Fitting a nanobody to a charged helical face of a DUF4398 protein

The site posed a problem of mixed chemistry: a small nonpolar patch of proline and valine lay among charged side chains, most of them basic. A binder had to cover that patch without burying the neighbouring charges unpaired. The target was a DUF4398 domain-containing protein from Gammaproteobacteria, and the binder was a nanobody. All complexes described here were modelled, and all binding outcomes were predicted from them rather than measured.

The target sequence was: MLNSVKPHWRALSLPALLTMMFIALPGCSSTPKPVAEMSAAETALNSAENEDATKHAPVRMDRARQKMKQAKLELAKENYESAKRLAEEAQADAELAKAITAKAEADRAVSELENSIKVLREEIMRARKRQ

The starting nanobody was: QVQLVESGGGLVQAGDSLRLSCAASGLTFSSYAMGWFRQAPGREREFVASIDTNGRTLYGTDSVKGRFAISRDNAKNTMYLQMNSLKPEDTAVYYCAADREGVFEGGADYWGQGTQVTVSS

Numbering ran sequentially along each chain, not by an antibody convention. At the start, the binder's framework residue F47 rested on target P58, and its CDR2 residue L58 lay against target P58, V59 and D62. Salt bridges joined binder E44, R56 and E105 to target K55, D62 and R60, respectively, and E105 also packed against target R60 and I100. Each trial mutated the best design so far and was compared with it.

The first trial, F104→W in CDR3, gave a predicted gain. Phenylalanine had only grazed target V59, whereas tryptophan packed against target P58, plausibly because its broad ring suited the proline surface. Binder V103 settled onto target V59, and binder E105 traded its packing on target R60 for A57 while keeping the salt bridge. The mutation was carried forward.

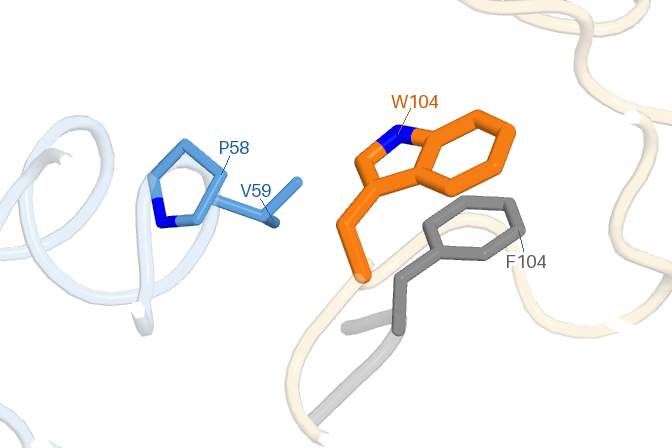
F104→W beside target P58 and V59, with the old side chain gray, the new one orange and target residues blue. These views use one predicted model apiece and draw its polar contacts as dashes; the description keeps to bonds found in a majority of the models.

Combining T53→W in CDR2 with W104→F produced a large predicted loss, and the model could not place the binder reliably. T53 had made no steady contact, while W104 had covered target P58. Since the starting design had accommodated F104, the bulk at 53 was the likelier cause, although it was not tested alone.

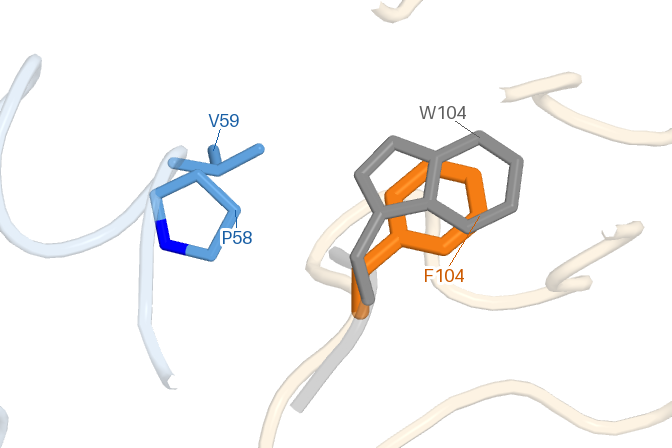
W104→F near target P58 and V59.

E105→R in CDR3 led to a large predicted loss, with no dependable binding position. The glutamate had paired with target R60 and lain against A57 and I100. Reversing its charge presumably turned attraction into repulsion.

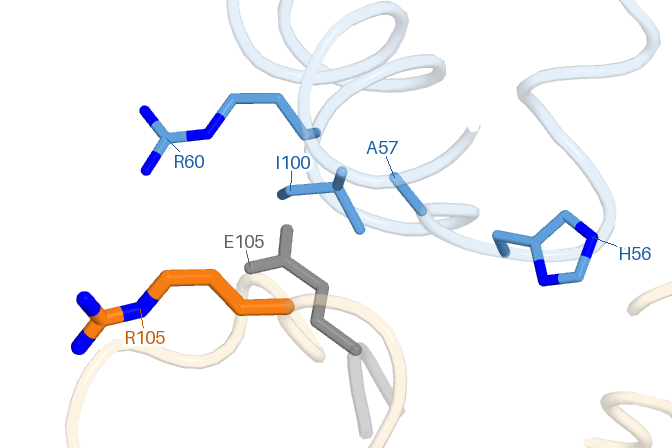
E105→R with target H56, A57, R60 and I100.

For L58→R in CDR2, the predicted loss was large and the docking uncertain. Leucine had covered target P58, V59 and D62. Arginine might have paired with that aspartate, but it also brought charge onto the nonpolar patch of an already basic face, which probably cost more.

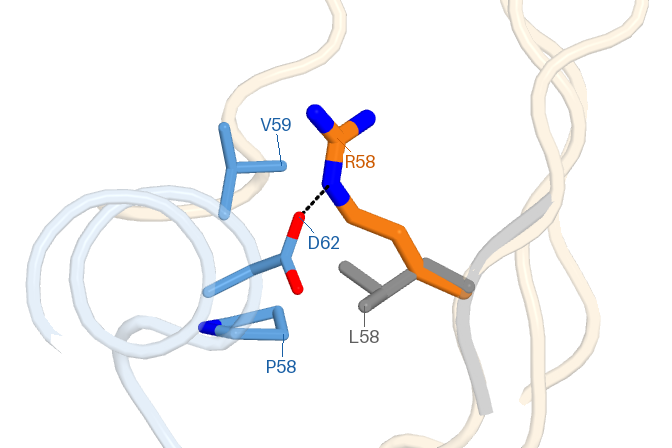
L58→R with target P58, V59 and D62.

E105→P also brought a large predicted loss, leaving the complex poorly defined. Proline could not form the salt bridge to target R60, and its ring may have distorted CDR3. A failure without charge reversal suggested that the acid itself was useful.

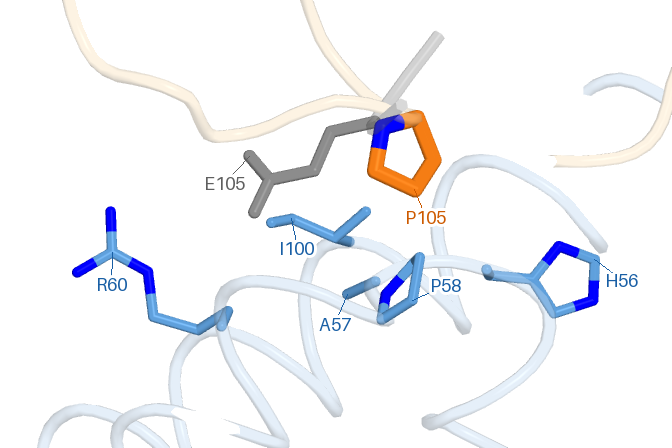
E105→P with target H56, A57, P58, R60 and I100.

With G102→L in CDR3 came a large predicted loss and no settled arrangement of the chains. Glycine had only brushed target V59, so contacts explained little. The loop may have needed its small size or backbone freedom.

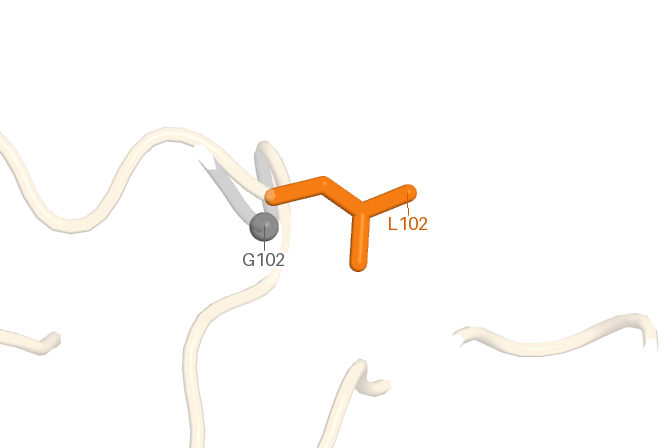
G102→L laid onto the earlier pose, with no target residue near enough to draw.

The CDR3 pair D99→W and V103→S gave a large predicted loss, without a trustworthy pose. D99 had no steady target contact, but V103 had packed on target V59. Serine offered less nonpolar surface and tryptophan may have crowded the loop, though the two effects could not be separated.

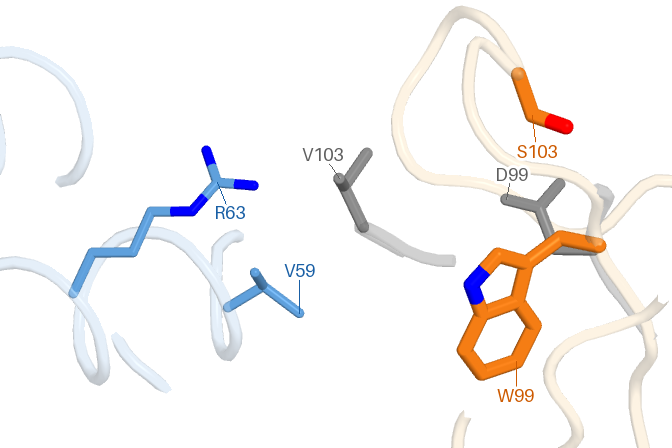
V103→S and D99→W laid onto the earlier pose, near target V59 and R63.

V103→I together with W104→K resulted in a large predicted loss, and the binder's placement became unreliable. The original residues had covered target V59 and P58, respectively. Exchanging an aromatic ring for a positive charge was the more drastic change, but the extra bulk of isoleucine could also have mattered.

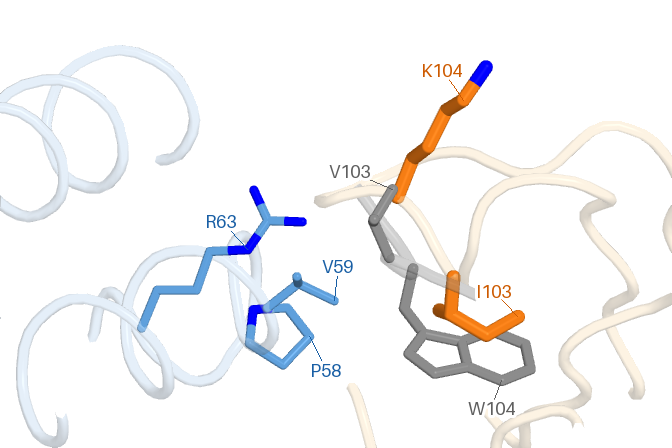
W104→K and V103→I with target P58, V59 and R63.

When L58→R was paired with G102→H, a large predicted loss followed, again with uncertain docking. This replaced the leucine lying on target P58, V59 and D62 and enlarged the glycine beside V59. Arginine alone had already been disruptive, so the trial showed only that histidine did not rescue it.

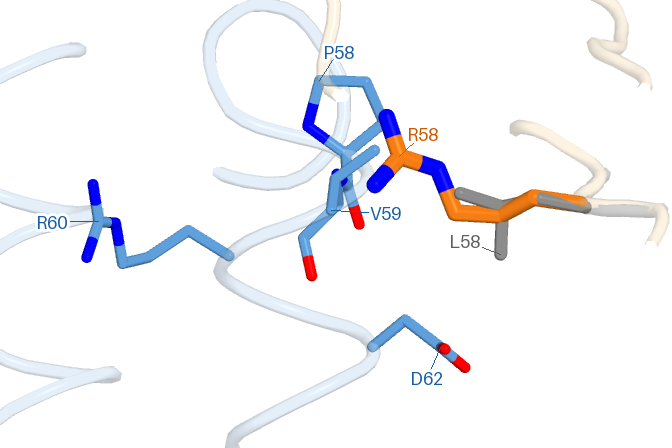
L58→R laid onto the earlier pose, with target P58, V59, R60 and D62.

L58→F yielded a predicted gain. The pose shifted, and the ring lay against target V59, D62 and R63, where leucine had reached P58, V59 and D62. New backbone hydrogen bonds linked binder T57 to target Q66 and binder Y59 to target D62 and R65. Binder R56 lost its salt bridge to target D62, and binder V103 loosened from target V59. The flat ring seemed to suit both the valine and the arginine, seating CDR2 where it could bond to the helix. This became the best design so far.

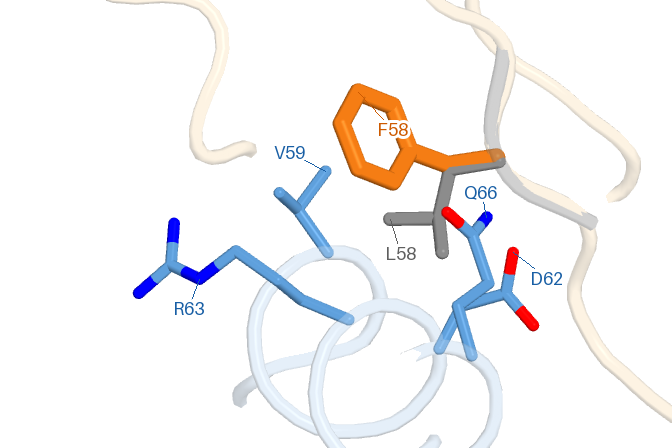
L58→F with target V59, D62, R63 and Q66, the old binder laid onto the new pose.

F58→G with G102→D incurred a large predicted loss, and no convincing complex formed. Glycine removed the ring from target V59, D62 and R63, while aspartate added bulk and charge to CDR3 near V59. Either might have sufficed.

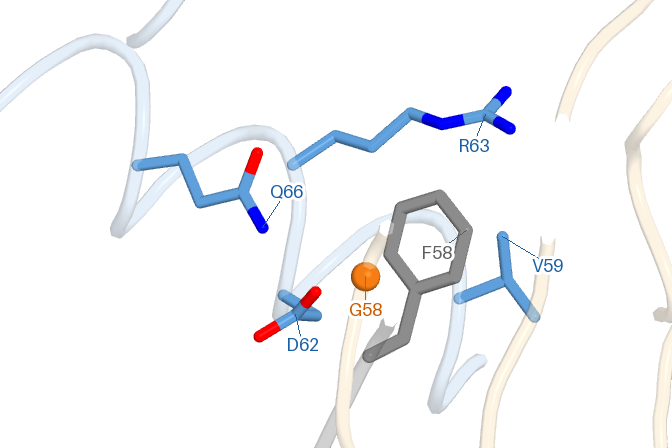
F58→G with target V59, D62, R63 and Q66.

The conservative mutation V103→L gave a large predicted loss and left the pose in doubt. Valine had made only glancing contact with target P58 and V59, which did not account for so strong an effect. Its compact, branched shape may have supported the loop.

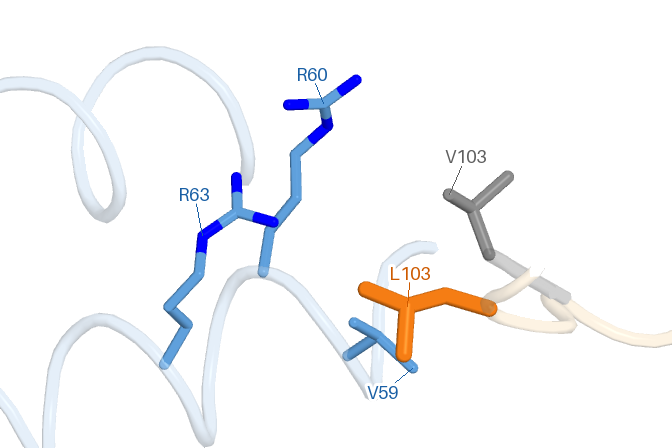
V103→L laid onto the earlier pose, near target V59, R60 and R63.

A predicted loss followed T57→R in CDR2. The backbone hydrogen bond to target Q66 disappeared, and arginine found no steady partner. As the pose shifted, binder Y59 and G60 lost their backbone bonds to the helix as well. Binder E44 and R56 gained salt bridges to target R108 and D62, and binder V103 regained target V59, but these apparently did not compensate. A side chain could thus matter even where the contact ran through the backbone.

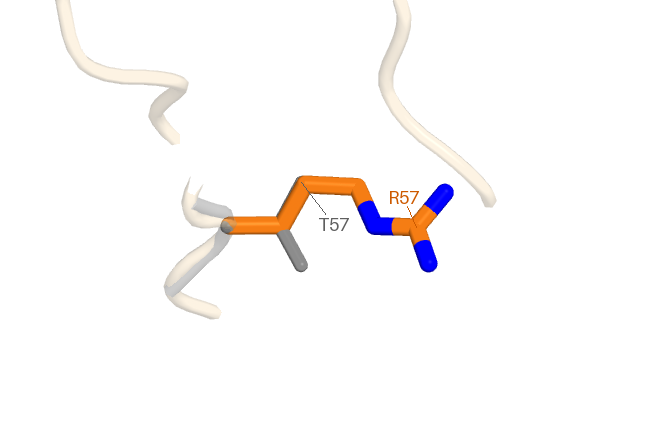
T57→R, the old binder laid onto the new pose, with no target residue near enough to draw.

F58→M caused a large predicted loss, with no reliable fit. Methionine was nonpolar but flexible, and probably could not reproduce the flat surface that phenylalanine had presented to target V59, D62 and R63.

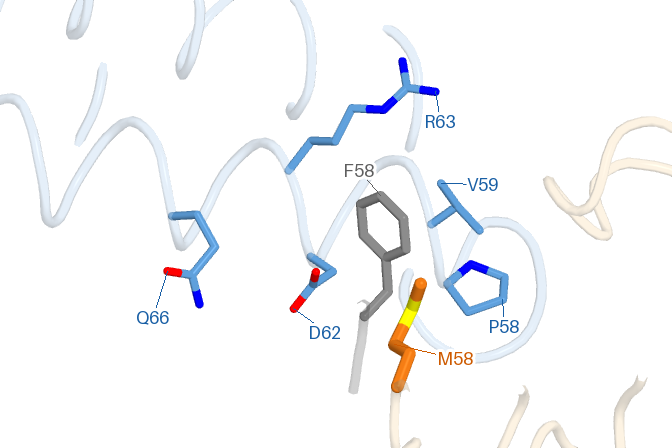
F58→M with target P58, V59, D62, R63 and Q66.

In CDR3, E101→D combined with W104→F produced a predicted gain. Neither acid at 101 touched the target steadily, and F104 only skimmed target H56, P58 and V59, where tryptophan had packed on P58. Elsewhere, binder F47 gained packing on target V59 and binder E105 on target R60, while binder Y59 lost its bond to target R65. The smaller residues may have let their neighbours settle closer, but neither could be credited alone. Both were carried forward.

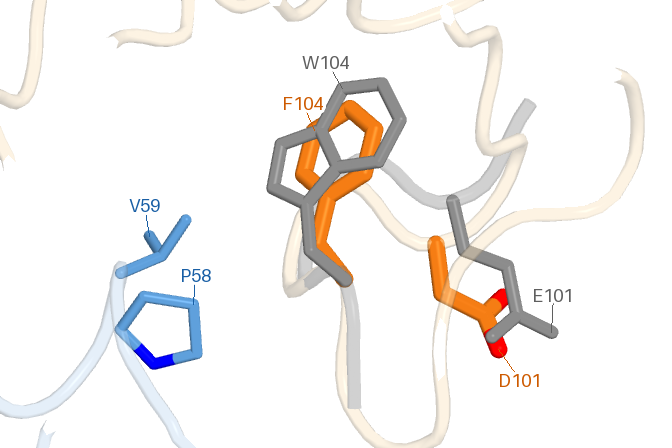
W104→F and E101→D with target P58 and V59.

The CDR2 mutations F58→D and Y59→N brought a large predicted loss, and the binder had no well-defined position. Aspartate replaced the ring on target V59, D62 and R63 with a charge that D62 could repel. Asparagine could in principle have kept the backbone bond from Y59 to target D62, so its share was unclear.

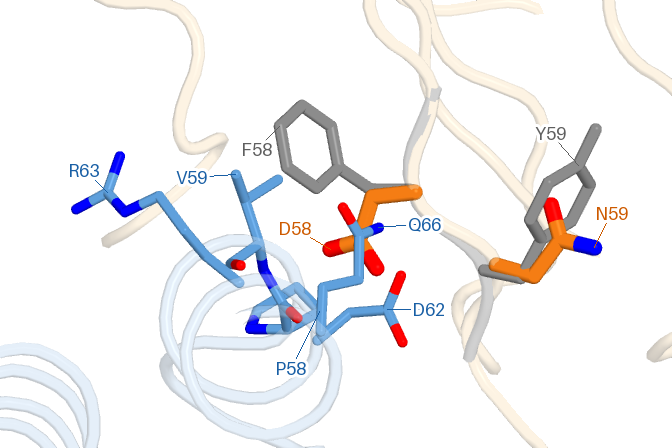
F58→D and Y59→N laid onto the earlier pose, with target P58, V59, D62, R63 and Q66.

F58→L alongside V103→I registered a large predicted loss. In a shifted pose, leucine returned to target P58, V59 and D62, while isoleucine, like valine, made only light contact. Binder T57 and Y59 lost their backbone bonds, and binder F47 left target V59. This fitted a role for the ring in seating CDR2, although isoleucine may have contributed.

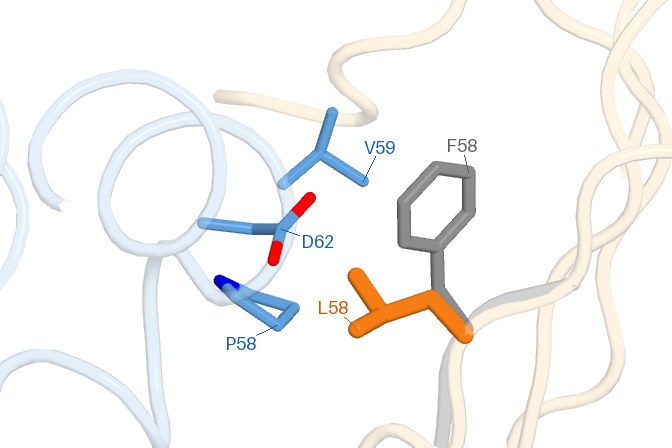
F58→L with target P58, V59 and D62, the old binder laid onto the new pose.

E105→F ended in a large predicted loss, with no credible docking. Glutamate had packed against target A57, R60 and I100 and formed a salt bridge with R60. A ring could supply nonpolar surface but no countercharge, the feature missing from every replacement tried here.

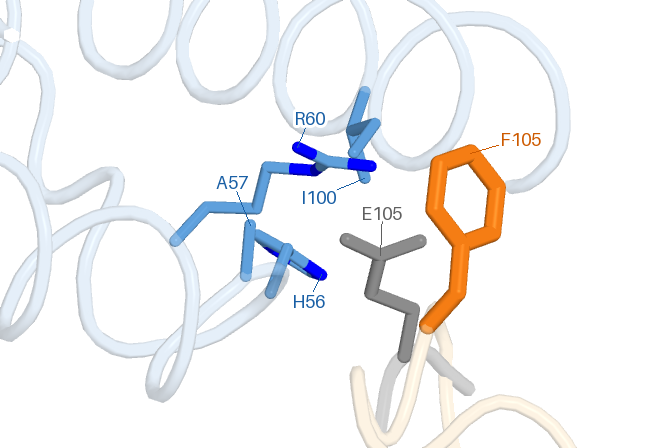
E105→F with target H56, A57, R60 and I100.

The best design overall came from the trial combining E101→D and W104→F. It differed from the start only by L58→F and E101→D, and showed a large predicted gain over it, with a confidently modelled interface.

Its sequence was: QVQLVESGGGLVQAGDSLRLSCAASGLTFSSYAMGWFRQAPGREREFVASIDTNGRTFYGTDSVKGRFAISRDNAKNTMYLQMNSLKPEDTAVYYCAADRDGVFEGGADYWGQGTQVTVSS

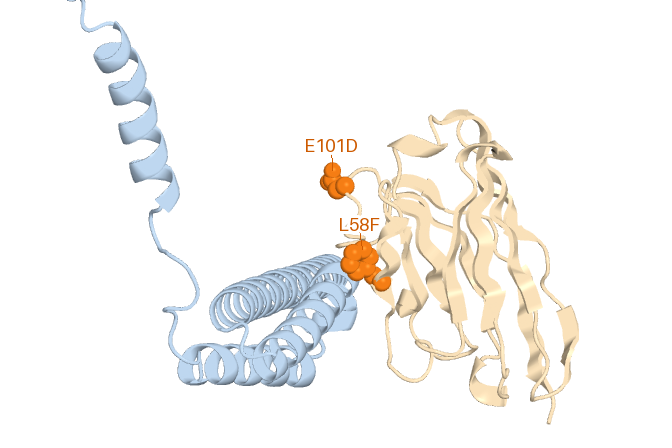
The final complex, target pale blue and binder pale orange, with side chains that differ from the start as orange spheres.

The predictions favored a binder with an aromatic centre and complementary charges around it. Binder F58 covered target V59, D62 and R63, F47 covered target P58 and V59, and the backbones of T57 and Y59 bonded to target Q66 and D62. Binder E105 supplied the acid for target R60, while framework E44 and K65 paired with target K55 and D62. In CDR3, the better designs kept glycine at 102, valine at 103 and an aromatic residue at 104, whose preferred size appeared to depend on its surroundings. The predictions disfavored removing the acid at 105, placing arginine at 57, putting charged or flexible side chains at 58, and enlarging 102 or 103, even though those two barely met the target.